# Reading a minibinder interface with ATP--cob(I)alamin adenosyltransferase

The starting design is a helical minibinder of 66 residues, modelled against ATP--cob(I)alamin adenosyltransferase from Burkholderia.

Target: MTTRTTSTPALRIFDLREFPFVLMRNETIEDGYAARWEDEMQTLLRIGMPFVMIFPAGRPEEGHEDRKQRGLWLKQNREALAAICRALISIEPEPLEREAALERAPGIERAFGVPVEVAATLDEARRIALNRMTGAAEGSLVV

Starting binder: MSEEEKEYEEYLEYFEFLVEIAIAATGSDEIKEALRIFADEVTRSGVSLETLLEIIDILYDLLRLI

Predicted starting complex, target first:
């Protein structure tokens, strides 16, 4: 039996305190984290409310097994994610890394059906996220 | 049932997914065809797990998945 609450659930890897802005907590990424990542992604899908995902700078390198597990989950759930995720926003303060991410973004967006954006700062990422939630910039691709 | 064979098959499935993403991400028909030929060759050749992981690493770096 599920009790209805007035707040969003607390998660470990994803910070929901500013929901619908969902921020990844880089410090929780360690070997074997893909299992919890998958559980928390499933929770977001079950909630079913639209959101924007924000990736802070400095994401740690993952091992092969975590990359594989997350990749296979994405393969199976790509359409469900695209139905409710309004954007994937990476924060890249370094200009060369940001330019490289911007060059990759259209291809990733084509492959996944979710808008892919790159910001230099968290404040910029929040502004982009608000625009994606309101649909004010609806000249962009929508899945 | 061999756990090593099961692990290899999962990495092959992941490799094929990365190739699918790469094909979807490019607008070049020549690159799409090259990627299909490459994926076929890797799958048919029975490369070692170590070699498959090196190939996956190269694809991952090019795609930088979320």
């Amino acid at each position: 039996m599920t009790t209805r609450t007035t707040s969003t659930p607390a998660l470990r890897i994803f910070d929901l305190r500013e929901f619908p802005f969902v921020l990844m907590r880089n410090e929780t990424i360690e070997d074997g984290y893909a299992a919890r990542w998958e559980d928390e992604m499933q929770t977001l899908l079950r909630i079913g409310m639209p959101f924007v995902m924000i990736f802070p700078a400095g994401r740690p390198e993952e091992g092969h097994e975590d990359r594989k597990q997350r990749g296979l989950w994405l393969k199976q759930n790509r359409e469900a994610l695209a139905a409710i995720c309004r954007a994937l926003i990476s924060i890249e303060p370094e200009p060369l890394e940001r330019e490289a991410a911007l060059e990759r973004a259209p291809g990733i967006e084509r492959a996944f059906g979710v808008p892919v954006e790159v910001a230099a700062t968290l404040d910029e990422a929040r502004r982009i996220a608000l625009n994606r939630m309101t649909g004010a910039a609806e000249g962009s691709l929508v899945v | 049932m061999s756990e090593e064979e099961k692990e290899y098959e999962e990495y092959l499935e992941y490799f094929e997914f990365l190739v699918e993403i790469a094909i979807a991400a490019t607008g070049s028909d020549e690159i799409k065809e090259a990627l299909r030929i490459f994926a076929d060759e890797v799958t048919r050749s029975g490369v070692s797990l170590e070699t498959l992981l090196e190939i996956i690493d190269i694809l991952y770096d090019l795609l930088r998945l979320i």

The binder's first helix lies along the target helix running from H64 to R78 and reaches target A111 and F112. Its third helix meets target H64 and R67, and its tail touches target F55, L88, R104 and F112. All structures and outcomes here are computer predictions, not measurements. Each round edits the best design so far and is compared with it.

## Round 1

Problem: What does D40E, in the binder's second helix, do?

Solution: Predicted binding is about the same. Neither acidic side chain makes steady contact with the target, and the edit is dropped.

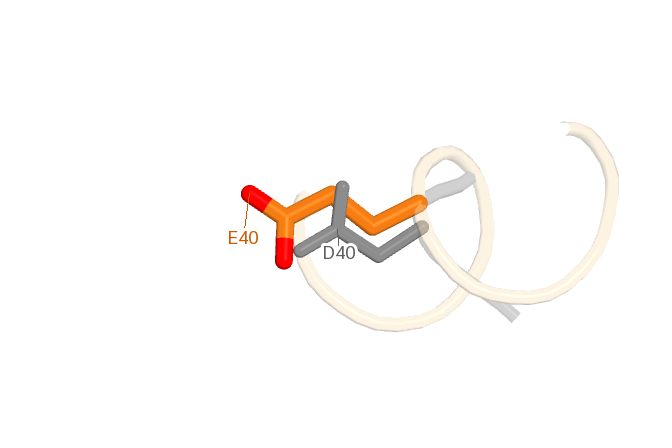
D40E, with no target residue near enough to draw; close-ups show old side chains in gray, new ones in orange and target residues in blue. Only one of the repeated predictions is pictured each time, with dashes for its possible hydrogen bonds; only those that persist from model to model count as bonds in the text.

## Round 2

Problem: How do R64K and I66P in the tail fare?

Solution: Predicted binding hardly moves. K64 still rests against target R104. P66 keeps target F55 and L88, adds I108, and shifts a backbone hydrogen bond from target R70 to R59. Neither edit is kept.

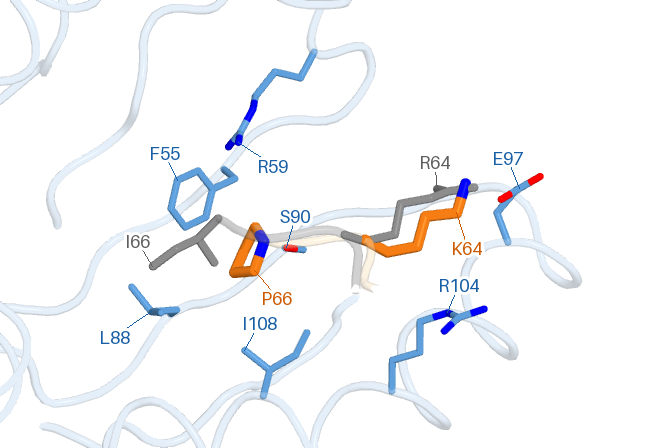
R64K and I66P with target F55, R59, L88, R104 and I108.

## Round 3

Problem: What if I66P comes with L65I?

Solution: Predicted binding is stronger, and both edits carry forward. I65 keeps target F112, while P66 holds target F55 and L88 without the hydrogen bond to R70. Binder R64 gains a salt bridge to target E97 and contact with A100. The more rigid residues may position the tail better, though neither is tested alone.

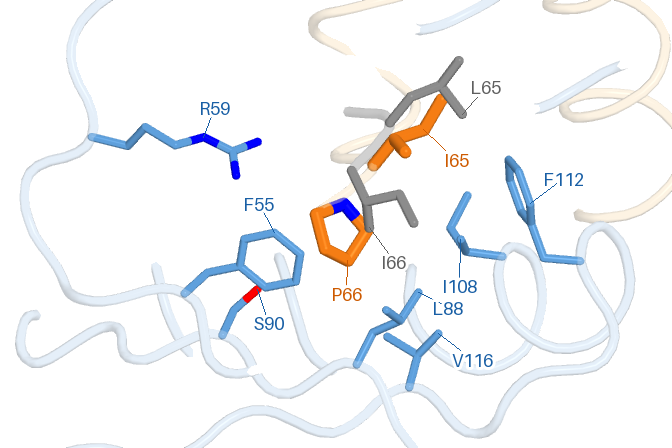
L65I and I66P with target F55, L88 and F112.

## Round 4

Problem: What follows from Y11R and F17S in the first helix?

Solution: Predicted binding is far weaker, with no reliable placement of the binder, so both are discarded. Y11 had packed against target H64 and K68 and hydrogen-bonded to E65, while F17 covered target G71, L74, K75 and F112. Arginine may repel target K68, and serine offers little nonpolar surface.

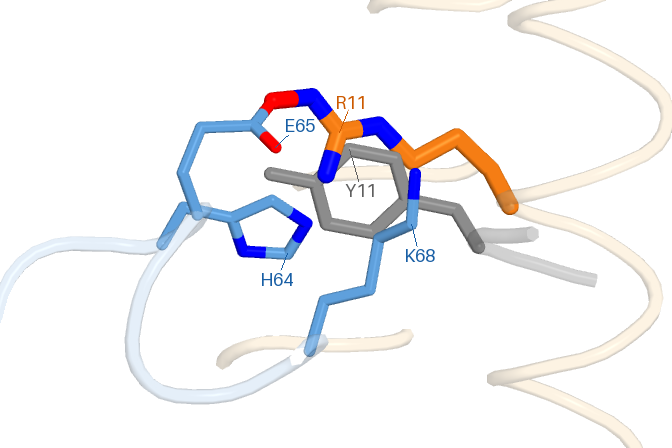
Y11R with target H64, E65 and K68.

## Round 5

Problem: How does L63E, at the end of the third helix, compare?

Solution: Predicted binding is essentially unchanged. Leucine packed against target I108, whereas glutamate only grazes it and R104. Binder R64 swaps its salt bridge from target E97 to E61. L63 stays.

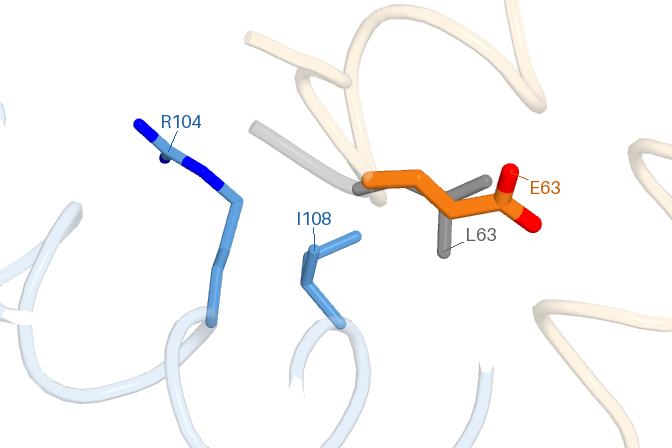
L63E with target R104 and I108.

## Round 6

Problem: What do Y11A and A25S do together?

Solution: They make predicted binding much weaker and are dropped. A11 loses the tyrosine's hydrogen bonds and only brushes target K68. S25 lacks the alanine's close fit on target G107 and its backbone hydrogen bond to R110. Either loss could matter.

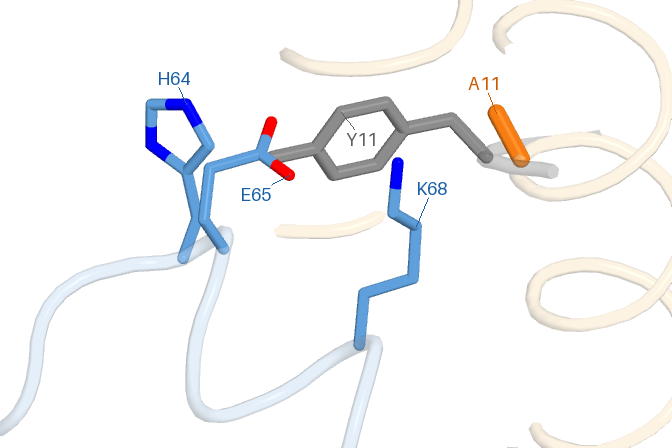
Y11A with target H64, E65 and K68.

## Round 7

Problem: What is the effect of E13L with Y60V?

Solution: Predicted binding is weaker, so neither stays. E13 lay against target L72 and K75, forming a salt bridge with the lysine, but leucine merely skims L72. V60 still contacts target R67. The lost charge pair is a plausible cause, although tail contacts also slip.

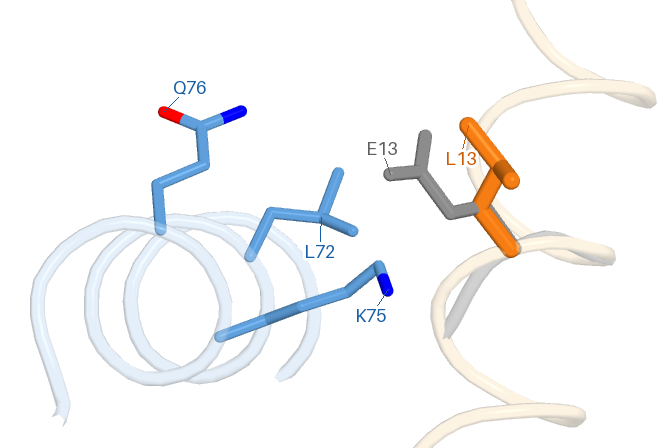
E13L with target L72, K75 and Q76.

## Round 8

Problem: How does the binder fare with F17Q and L53Y?

Solution: Predicted binding becomes far weaker, and the pair is rejected. Q17 contacts and hydrogen-bonds to target G71 but gives up L74, K75 and F112. Binder E20 also loses its salt bridge to target R78. Y53 keeps the leucine's contact with target H64, so suspicion falls mainly on the missing phenylalanine.

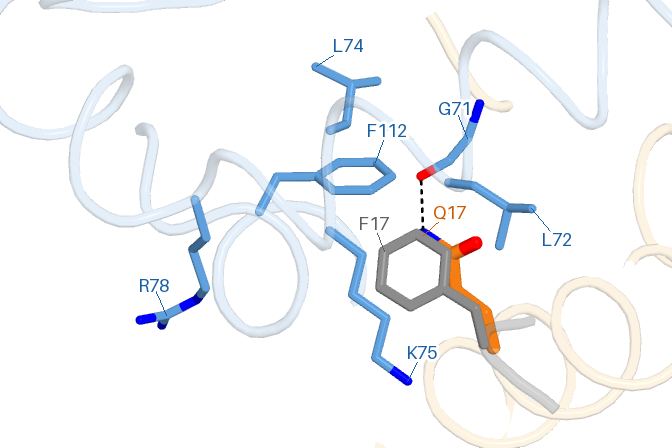
F17Q with target G71, L74, K75 and F112.

## Round 9

Problem: What does L63I change?

Solution: Predicted binding stays level, and the edit is not kept. Isoleucine touches target I108 more lightly than leucine and grazes R104. As with glutamate, loosening this contact seems to cost little.

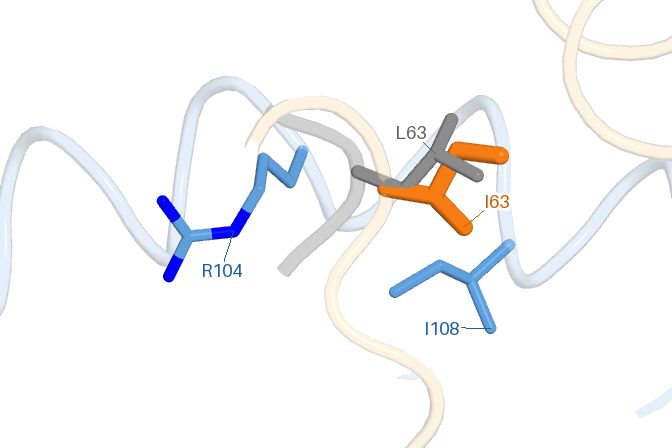
L63I with target R104 and I108.

## Round 10

Problem: What comes of Y11D with I21V?

Solution: Stronger predicted binding makes this the best design so far. D11 gives up the tyrosine's hydrogen bonds to target E65, but hydrogen-bonds to target H64 and forms a salt bridge with K68. Binder Y14 and I56 now also pack against target H64, and V21 retains target A111 and F112. The new charge pair may help, but the edits share the credit.

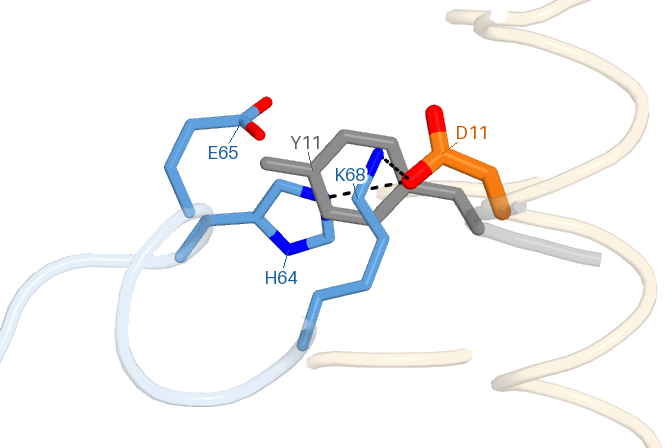
Y11D with target H64, E65 and K68.

## Round 11

Problem: What happens with F17V and A24G?

Solution: Predicted binding is much weaker, and both are dropped. V17 reaches target K75 and F112 but no longer G71 or L74. G24 keeps a backbone hydrogen bond to target R110 but loses A111. Both remove nonpolar surface, and glycine may also loosen the helix.

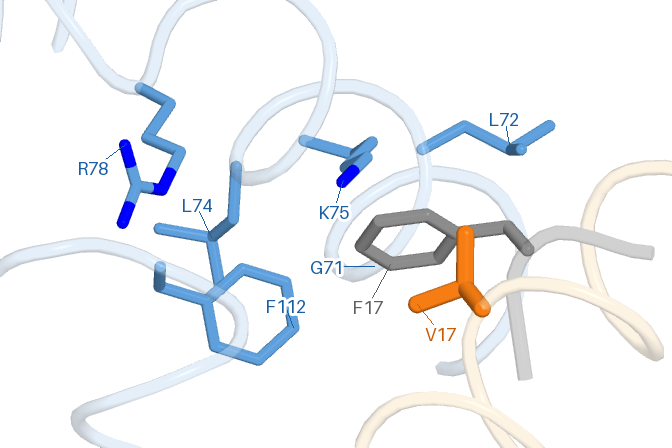
F17V with target G71, L74, K75 and F112.

## Round 12

Problem: How do E13V and L63T compare?

Solution: Predicted binding weakens, and neither carries forward. V13 still lies against target L72 and K75 but cannot form the salt bridge. T63, like the leucine in the best design so far, only grazes target I108. With round 7, this suggests that the charge at binder position 13 matters.

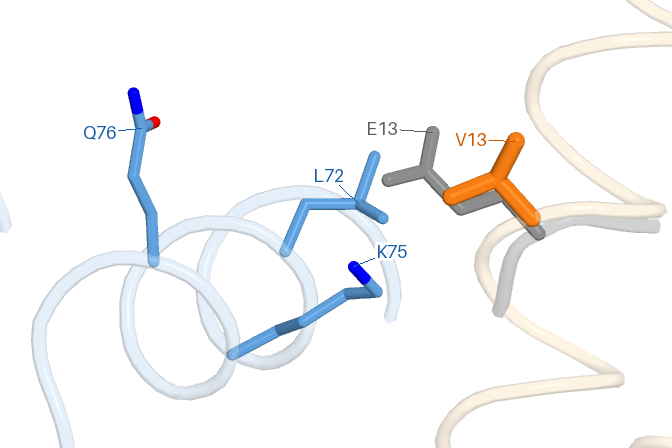
E13V with target L72, K75 and Q76.

## Round 13

Problem: What results from F17L with R64L?

Solution: The pair gives far weaker predicted binding and is set aside. L17 keeps target G71, K75 and F112 but trades L74 for L72. L64 loses the arginine's salt bridge to target E61 and its close contact with R104. Binder E13 also loses target K75. Leucine may be a poor stand-in for the flat ring, but the tail edit could contribute.

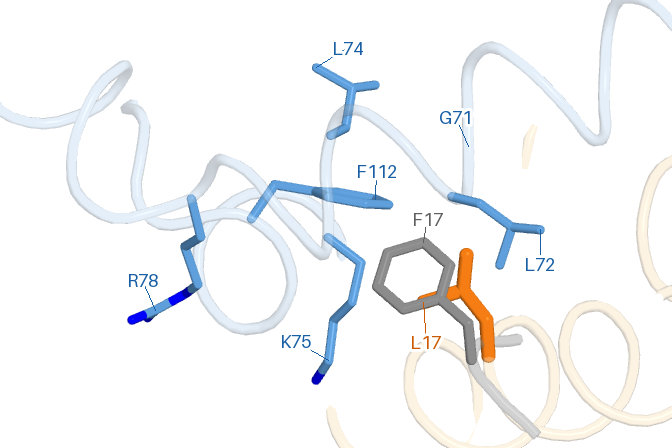
F17L with target G71, L72, L74, K75 and F112.

## Round 14

Problem: What do F17D and A25R do?

Solution: Predicted binding is far weaker and no dependable pose emerges, so both are rejected. Aspartate would put a charge against target L74 and F112, where the ring sat. Arginine may crowd target G107 and repel R110, both contacted by binder A25.

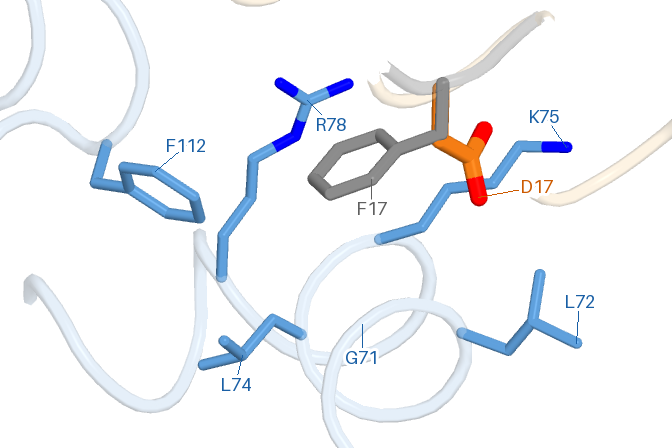
F17D laid onto the earlier design's pose, with target G71, L74, K75 and F112.

## Round 15

Problem: What is the result of D11Y with L63A?

Solution: Much weaker binding is predicted, and both are dropped. Y11 regains its hydrogen bonds to target E65 but forfeits the salt bridge to K68, and binder Y14 and I56 lose target H64. A63 no longer steadily touches the target. This fits a preference for D11, though the contacts do not clearly explain so large a drop.

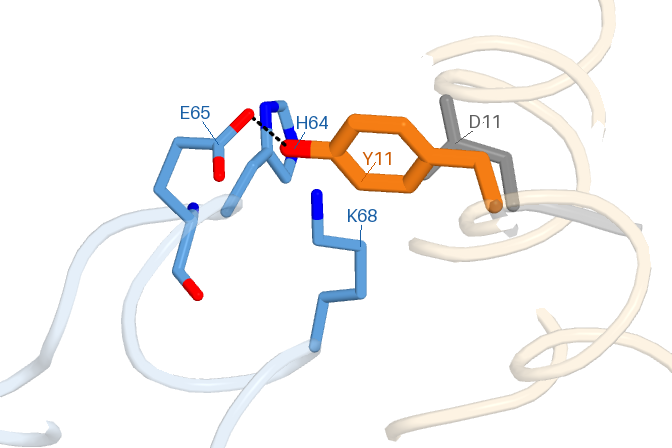
D11Y with target H64, E65 and K68.

## Round 16

Problem: How does A24I, late in the first helix, fare?

Solution: Predicted binding is stronger, and the edit is kept. I24 preserves the contact with target A111 and the backbone hydrogen bond to R110, and now packs against R110 too. The larger side chain probably covers nonpolar surface that alanine left open.

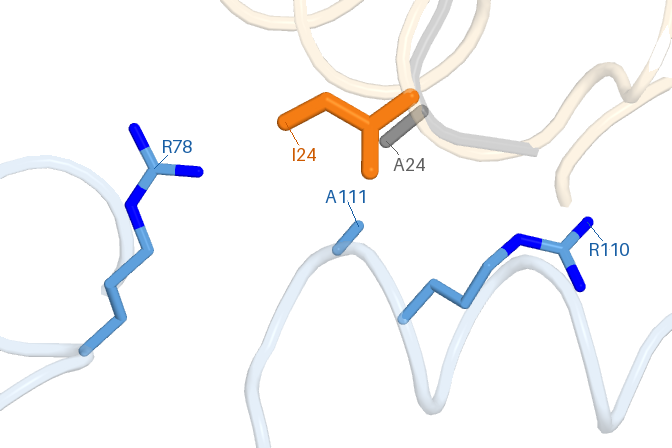
A24I with target R78, R110 and A111.

## Round 17

Problem: What does E16L, also in the first helix, do?

Solution: It makes predicted binding weaker, so E16 stays. Neither residue steadily touches the target. Neighbouring F17 loses target L74, but the contacts do not reveal why.

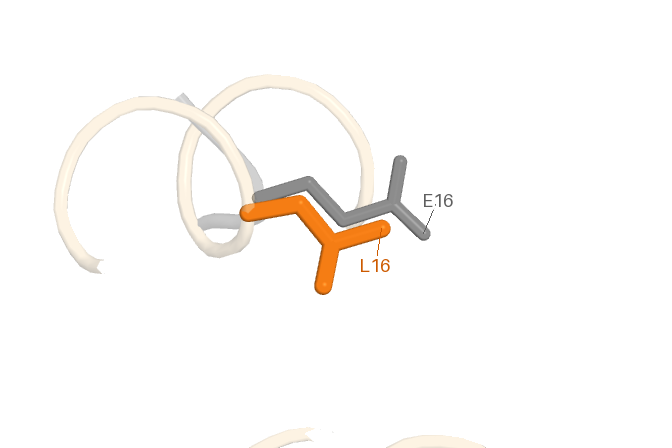
E16L, with no target residue near enough to draw.

## The resulting design

The best design overall comes from round 16 and carries Y11D, I21V, A24I, L65I and I66P. Its interface is modelled with confidence, and its predicted binding is far stronger than the starting design's.

Final binder: MSEEEKEYEEDLEYFEFLVEVAIIATGSDEIKEALRIFADEVTRSGVSLETLLEIIDILYDLLRIP

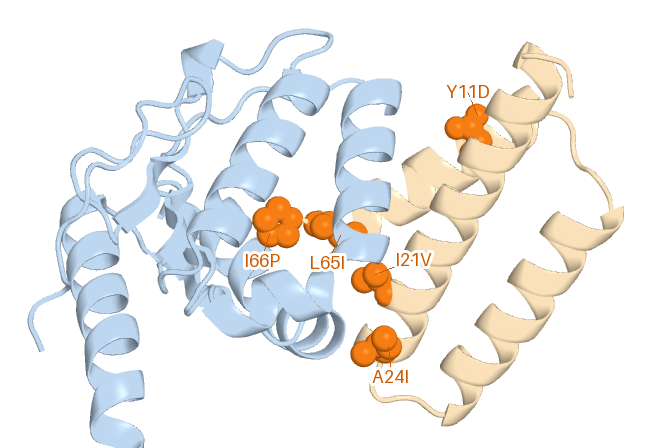
The final complex, with the target pale blue, the binder pale orange and the changed side chains as orange spheres.

## What this target wants

The predictions favor a first helix with a nonpolar core and acidic flanks. Binder Y14 spreads over the target helix from H64 to L72, and F17 covers target G71, L74, K75 and F112. Every replacement of F17 comes with far weaker predicted binding, though always alongside another edit.

Acidic side chains suit binder positions 10 and 11, facing target K68, position 13, facing K75, and position 20, facing R78. Branched nonpolar residues at binder positions 21 and 24 suit the target patch of R110, A111 and F112, with a small alanine at 25 against target G107. In the tail, the predictions favor I65 with P66, against target F112 and F55, while binder position 63 tolerates glutamate or isoleucine.

They argue against removing the ring at binder position 17, losing the acids at 11 and 13, or putting leucine at 16, even though that position has no steady contact with the target.